# Mutating a nanobody against a GCN5-related N-acetyltransferase

The target was a GCN5-related N-acetyltransferase from Tistrella mobilis.

Target sequence: MLAGRLDGRLVASVMAGHDGHRGWLYYVAVDPTCRQQGLGTDIVTAGEDWLRRHGVRKVLLMIRETNTAVKAFYEKVGYQAVPRVVMEKWVSGETGHTNEPA

Starting nanobody, numbered sequentially along the chain: QVQLVESGGGLVQAGGSLRLSCAASGFTVSKNAMRWYRQAPGKEREWVAAIYRSAGFTYYADSVKGRFTISRDNAKNTVYLQMNSLKPEDTAVYYCNVEMHIGPGGQEEYWGQGTQVTVSA

The two are predicted to dock like this:
């Protein structure tokens, strides 16, 4: 995890992962009380730089389909929306729809 | 025209300090991620430090954390690397770097010509 700090205060963070080939950004967060321009761009760029130093050439992320503002942000920093099917499975022995009390 | 000119290198004894400068022209340092790299003889160029645009986040290679500080002076359009507690293994040519977007899908990476730092035992 990379932390972005202003005067010691945490104002942005990014979690990145990779397998040496593809990289992912998982949790990009910006303190909503901090109105400075460029915090999101700075922390994403730092995350991309970290991944590149680890041999990654392509960076991926997922956003909710309905979050048009976040989509627009990533498009401005050079990301492209790509049609893909995301497949998931609960592996803890628990699922949201089967975990309801009877 | 983008140019980066490093200066401030020299010969210094172990434990000493130097401050490197990277004077930039043709772009604004506060609007770009700026990076320091170094290359020792016979080794690959390695990343040392970075400073990011508006928030000024800074990051360092583990080998220099606590000893080196990257900073910038926006009025002078200059990036600095303050190097303290220098060790012989810090001996290298130090390079300033910027990567700039030049249009849709286009990027250019710019390097200075480097400044030699030599740390004697």
């Amino acid at each position: 995890m990379l932390a972005g700090r202003l005067d010691g205060r945490l104002v942005a963070s990014v979690m990145a992962g990779h397998d040496g080939h593809r990289g992912w950004l998982y949790y990009v967060a910006v303190d909503p009380t901090c109105r400075q321009q460029g915090l999101g761009t700075d922390i994403v760029t730092a995350g991309e730089d970290w991944l590149r130093r680890h041999g990654v050439r392509k960076v991926l992320l997922m956003i909710r389909e309905t979050n048009t503002a976040v989509k627009a942000f990533y498009e401005k920093v050079g990301y492209q929306a790509v049609p893909r099917v995301v497949m998931e499975k609960w592996v803890s022995g628990e699922t949201g729809h089967t975990n309801e009390p009877a | 025209q983008v140019q980066l000119v490093e200066s401030g290198g020299g010969l210094v004894q172990a434990g000493g300090s130097l401050r490197l400068s990277c004077a930039a022209s043709g772009f604004t340092v506060s609007k770009n991620a700026m990076r320091w790299y170094r290359q020792a003889p016979g080794k690959e160029r390695e990343w040392v430090a970075a400073i990011y645009r508006s928030a000024g986040f800074t990051y360092y290679a583990d080998s220099v954390k606590g000893r080196f500080t990257i900073s910038r002076d926006n009025a002078k359009n200059t990036v600095y690397l303050q190097m303290n507690s220098l060790k012989p293994e810090d001996t290298a040519v130090y390079y300033c770097n910027v990567e700039m977007h030049i249009g849709p899908g286009g990027q250019e990476e710019y390097w200075g010509q480097g400044t030699q730092v030599t740390v004697s035992a």

All structures were computed, and each effect described reflects a model's assessment of the predicted interface, not a measurement.

## Step 1: F57→R + Y59→H

With F57→R + Y59→H in the binder's CDR2, the modelled interface deteriorated sharply. F57 had rested against target G4, R5, V11, A12, L39, D42 and I43, while Y59 had covered target L2, A3 and A46 and hydrogen-bonded to the A3 backbone. The variant could not be placed reliably. A charge probably suited this largely nonpolar patch poorly, although the two effects could not be separated. The starting design remained the template, the best design so far.

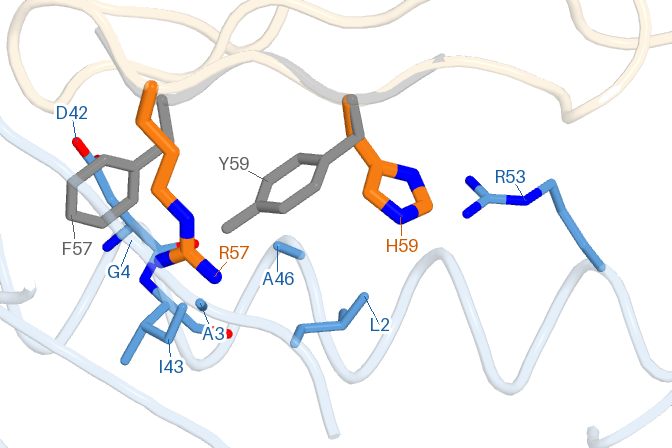
F57→R + Y59→H overlaid on the earlier pose, with old side chains in gray, new ones in orange and target residues, including L2, G4, I43 and A46, in blue. In every panel, a dashed line is a polar contact in that particular model; the text goes by what most predictions agree on, which may be fewer bonds.

## Step 2: A55→N

A55→N in CDR2 was predicted to diminish binding and was dropped. The alanine's backbone had hydrogen-bonded to target D42. A larger, polar side chain may have disturbed this turn, but no dependable pose emerged to confirm it.

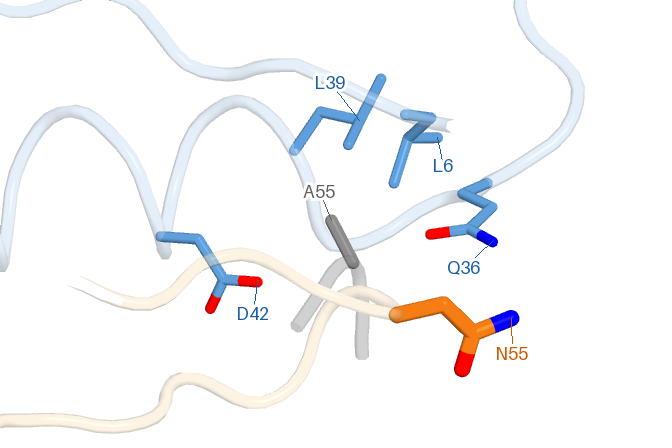
A55→N beside target L6, Q36, L39 and D42.

## Step 3: S54→T + H101→L

Combining S54→T in CDR2 with H101→L in CDR3 improved the modelled interface. Threonine kept serine's hydrogen bonds to target Q37 and D42, added another to D42, and packed against target L6 and L39. Histidine had lacked a steady partner, whereas leucine reached target V77 and G78. Elsewhere, binder E109 gained a salt bridge with target R52, and binder A55 lost its bond to D42.

Both mutations added nonpolar contact, so either or both could have been responsible. The pair entered the template.

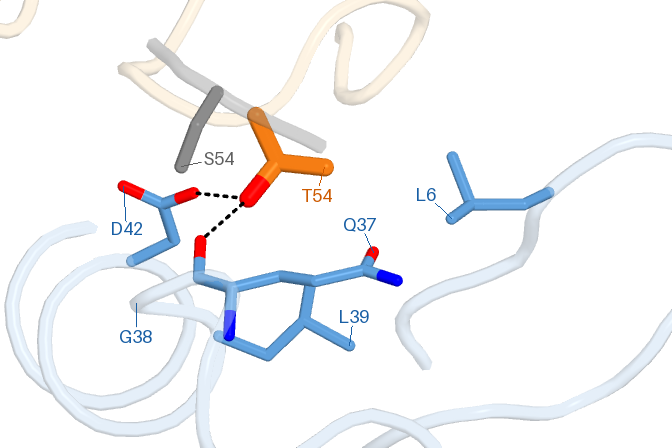
S54→T among target L6, Q37, L39 and D42.

## Step 4: R35→K

R35→K in CDR1 was predicted to diminish binding greatly and was discarded. Arginine had lain against target D49 and formed a salt bridge with it, despite the like charge of target R52 nearby. Lysine preserved the charge but left the pose uncertain, suggesting that arginine's reach and multiple hydrogen-bond donors mattered.

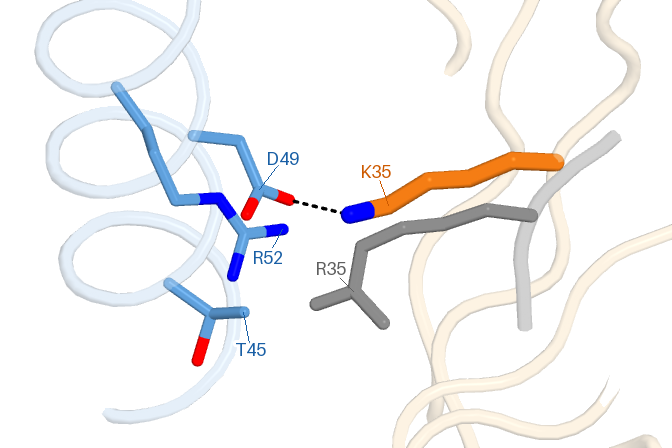
R35→K near target T45, D49 and R52.

## Step 5: R53→Y

The modelled interface deteriorated severely with R53→Y in the binder's CDR2, leaving the template unchanged. Arginine's only steady contact had been a hydrogen bond from its backbone to target D42, and the variant had no reliable pose. The contacts did not explain so large a loss.

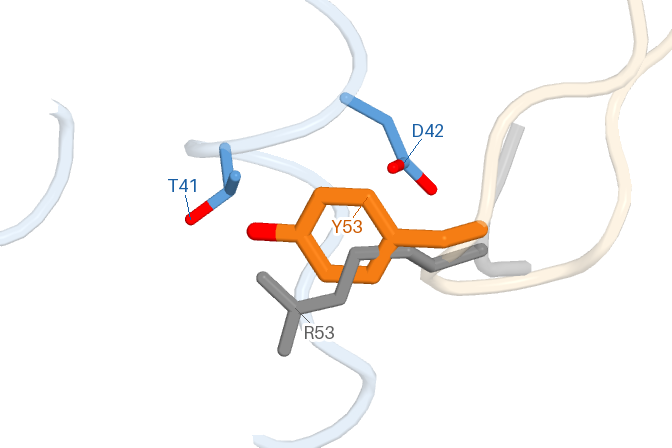
Binder R53→Y, superimposed on the earlier pose, with target T41 and D42.

## Step 6: Y52→H

Y52→H in CDR2 strongly diminished predicted binding and was not kept. Tyrosine had stretched along a target helix, touching D42, T45 and A46 and hydrogen-bonding to D49. The variant's placement was uncertain, but the shorter histidine probably could not supply both the packing and the distant bond.

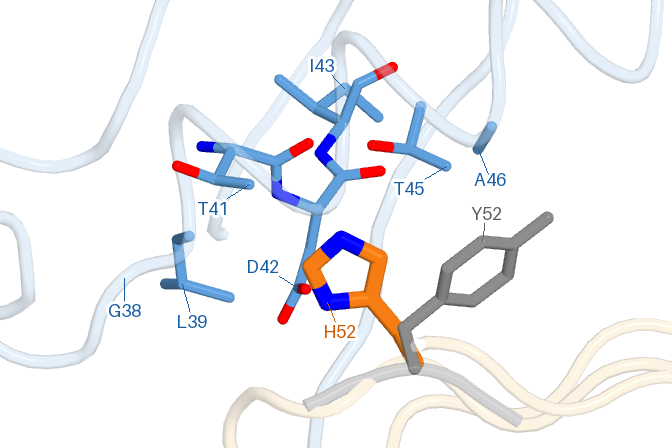
Y52→H laid onto the earlier pose beside target D42, T45 and A46.

## Step 7: F57→Y

After F57→Y, the modelled interface deteriorated markedly, so phenylalanine stayed. Its ring had nestled among target G4, L6, L39, D42 and I43, whereas the variant found no convincing position. Tyrosine adds only a hydroxyl, which suggested a site with little room for an extra polar group.

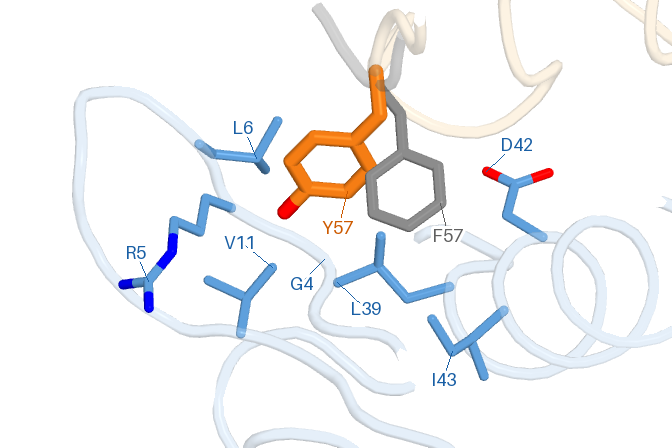
F57→Y overlaid on the earlier pose among target G4, L6, L39 and I43.

## Step 8: R35→Y

R35→Y was predicted to diminish binding and was set aside. Tyrosine still packed against target D49, but a hydrogen bond replaced the salt bridge. Binder T54, L101 and E109 also lost their respective interactions with target L6, V77 and R52. The setback was smaller than with lysine, so reaching D49 with suitable geometry may have counted for more than charge alone.

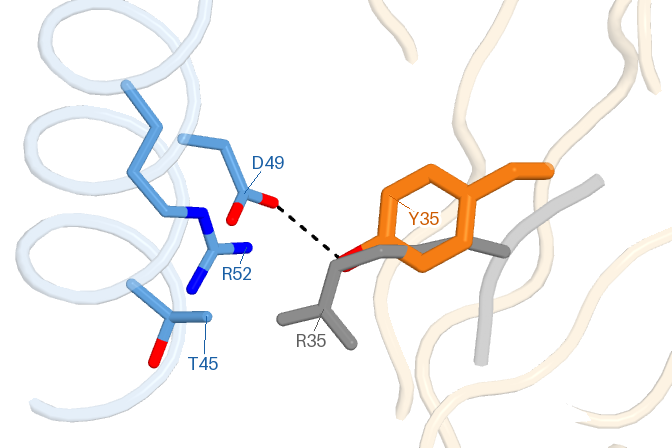
R35→Y with target T45, D49 and R52.

## Step 9: E99→L

E99→L in CDR3 was predicted to boost binding and joined the template. Glutamate had both packed against target R52 and formed a salt bridge with it; leucine kept only the packing. Burying a carboxylate costs favorable interactions with water, and the acidic target D49 lay nearby, so the salt bridge may not have repaid its cost.

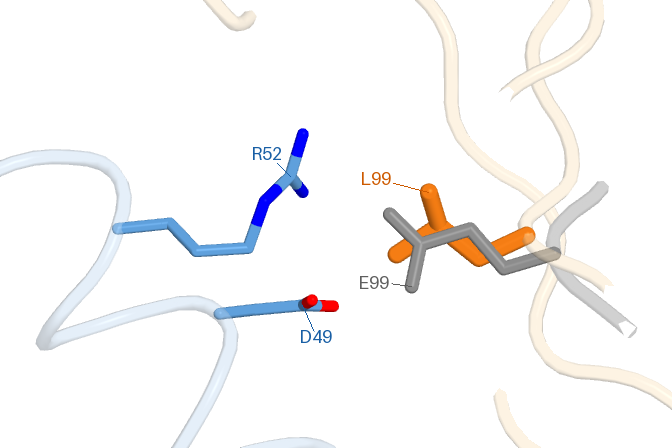
E99→L beside target D49 and R52.

## Step 10: R53→Y

Repeated on the template carrying L99, binder R53→Y again diminished predicted binding greatly and was rejected. Arginine's backbone had still been bonded to target D42, and the variant again lacked a trustworthy pose. A bulky ring may have been hard to accommodate in this loop.

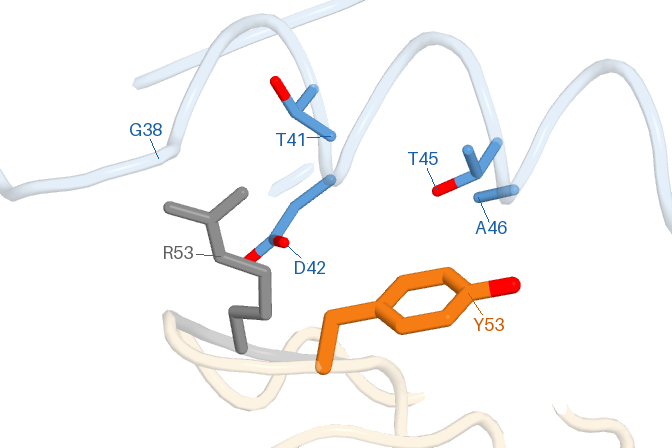
Binder R53→Y near target G38, T41, D42 and T45.

## Step 11: Y59→R + G103→E

With Y59→R in CDR2 and G103→E in CDR3, the modelled interface deteriorated, and neither was retained. Arginine preserved tyrosine's contact with target L2 and its bond to the A3 backbone, but lost A46. Nearby, binder F57 lost target R5, V11 and A12. Glycine had only grazed target G78, and glutamate found no steady partner. Looser CDR2 packing was a plausible cause, though the glutamate could have contributed.

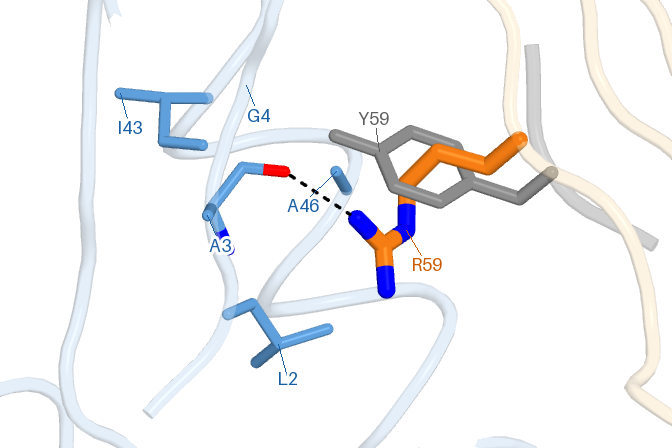
Y59→R with target L2, A3 and A46.

## Step 12: T54→K

T54→K made the modelled interface deteriorate steeply, and threonine remained. Lysine kept the backbone bond to target D42 but gave up the side-chain bond and the packing against target L6 and L39.

Other contacts shifted too. Binder R53 exchanged its backbone bond to D42 for a salt bridge and met target T41. Binder Y52 lost its packing against D42 while bonding to target R53, and binder L101 left target V77. The gains apparently could not replace the fit of a small hydroxyl-bearing residue.

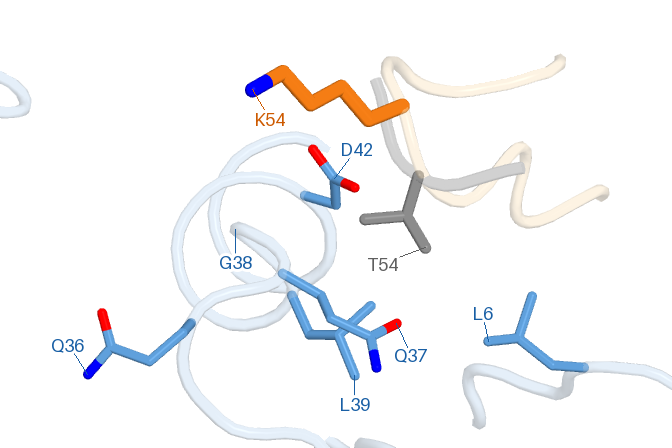
T54→K among target L6, Q37, L39 and D42.

## Step 13: G56→I

The modelled interface improved with G56→I in CDR2, which was carried forward. Glycine had merely brushed target R5 and L6, whereas isoleucine packed against L6 and L39. Binder T54 shifted its packing from those leucines to target G38 and D42, binder F57 released L6, and binder R53 gained target T41. The branched hydrocarbon probably covered the two leucines better than its neighbors had.

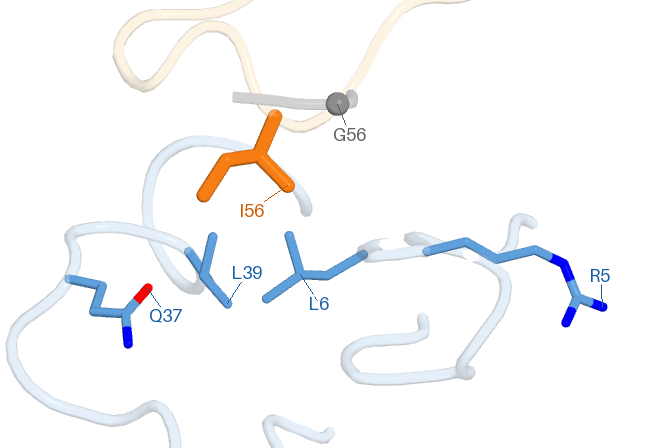
G56→I beside target R5, L6, Q37 and L39.

## Step 14: Y59→Q + L99→V

Y59→Q + L99→V was predicted to diminish binding substantially, so the template stood. Glutamine lost tyrosine's bond to the target A3 backbone and only skimmed target L2, A46 and R53. The shorter valine scarcely reached target R52, against which leucine had packed. Binder F57 also lost target R5 and V11. Both sites lost contact, so neither mutation could be blamed alone.

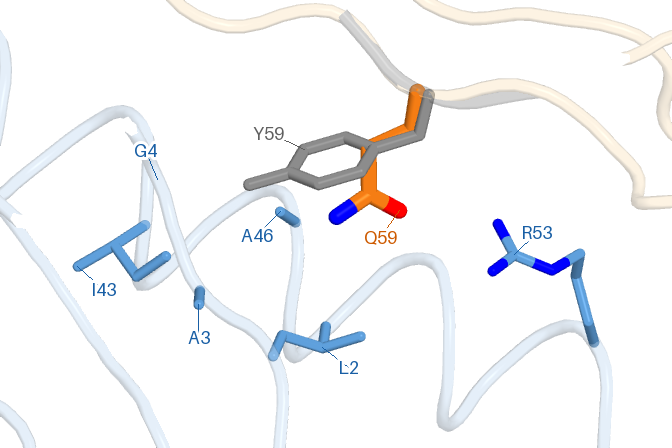
Y59→Q near target L2, A3, A46 and R53.

## Step 15: G105→Y

G105→Y in CDR3 left the modelled interface essentially unchanged and was not adopted. A hydrogen bond between the backbones of glycine and target G78 gave way to tyrosine packing against target Q80. The two interactions appeared to be of similar worth.

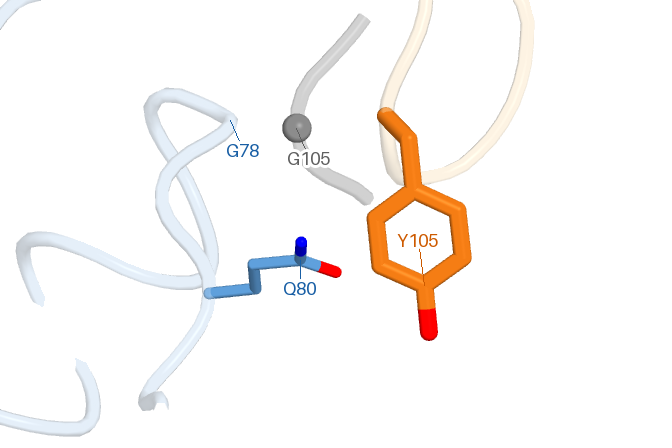
G105→Y with target G78 and Q80.

## Step 16: F57→Y

On the template carrying I56, F57→Y again caused the modelled interface to deteriorate sharply and was discarded. This time the ring could be located: it still met target G4, L39, D42 and I43, but had lost R5, V11 and A12. The hydroxyl probably kept it from settling against the target's strands.

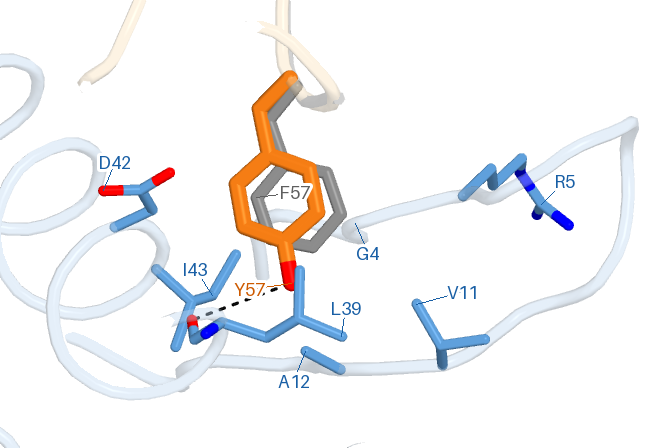
F57→Y among target G4, R5, V11, A12, L39 and I43.

## Step 17: Y52→H

Y52→H, repeated on the current template, was again predicted to diminish binding severely and was dropped. Tyrosine had packed along target D42, T45, A46 and D49 while hydrogen-bonding to D49. Histidine gave no credible pose, suggesting that gains elsewhere had not made these contacts dispensable.

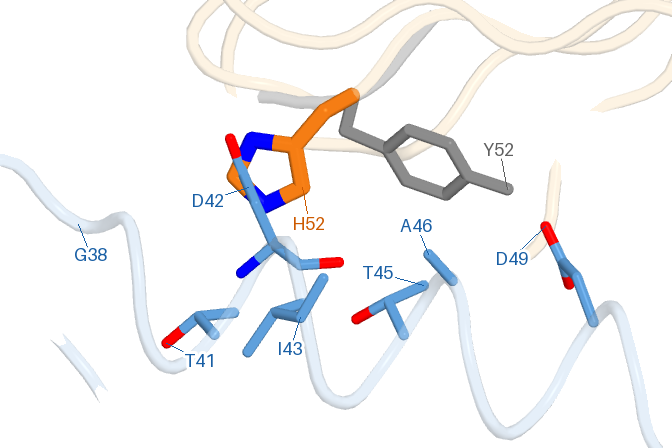
Y52→H superimposed on the earlier pose with target D42, T45, A46 and D49.

## Step 18: R53→N

Predicted binding held about steady with binder R53→N, and the template kept arginine. Asparagine lost the packing against target T41 but preserved the backbone bond to D42. Positive charge therefore seemed unnecessary here, and tyrosine's losses more likely reflected its bulk or shape.

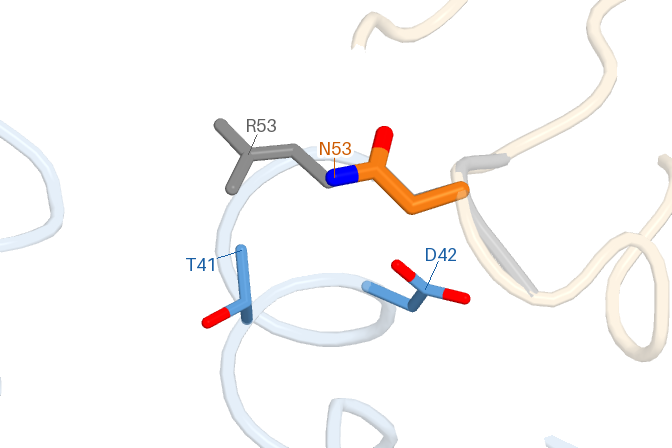
Binder R53→N beside target T41 and D42.

## The final design: S54→T + G56→I + E99→L + H101→L

The best design was the template reached in step 13. Its interface was modelled with confidence and had improved greatly over the start.

Final sequence: QVQLVESGGGLVQAGGSLRLSCAASGFTVSKNAMRWYRQAPGKEREWVAAIYRTAIFTYYADSVKGRFTISRDNAKNTVYLQMNSLKPEDTAVYYCNVLMLIGPGGQEEYWGQGTQVTVSA

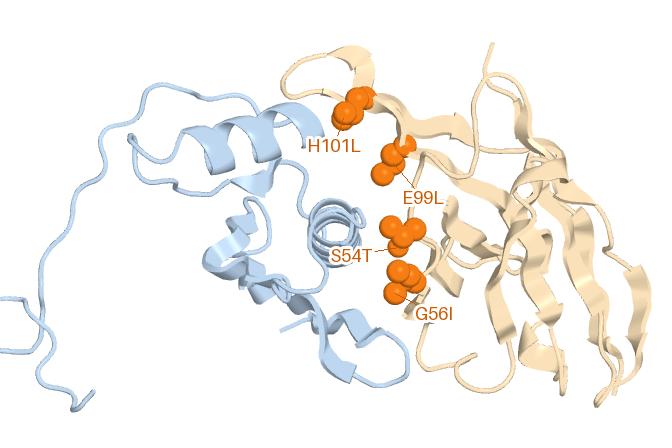
The whole final complex, with the target in pale blue, the binder in pale orange and side chains differing from the start as orange spheres.

The predictions favored an interface carried by CDR2. This meant tyrosine at binder position 52 along the target helix, threonine at 54 bonding to target D42, isoleucine at 56 over target L6 and L39, and phenylalanine at 57 between helix and strands. Tyrosine also appeared preferable at 59, although it was only ever replaced alongside another mutation.

Around this core, the models favored binder R35 paired with target D49, and leucine at 99 against target R52. Leucine at 101 covered target V77 and G78, but its contribution was never separated from that of T54.

The changes to avoid, by these predictions, were added polarity at binder position 57, histidine at 52, tyrosine at 53, lysine at 54, asparagine at 55, and lysine or tyrosine at 35. Asparagine at 53 and tyrosine at 105 were tolerated, whereas even conservative replacements at 35, 52 and 57 were predicted to diminish binding greatly.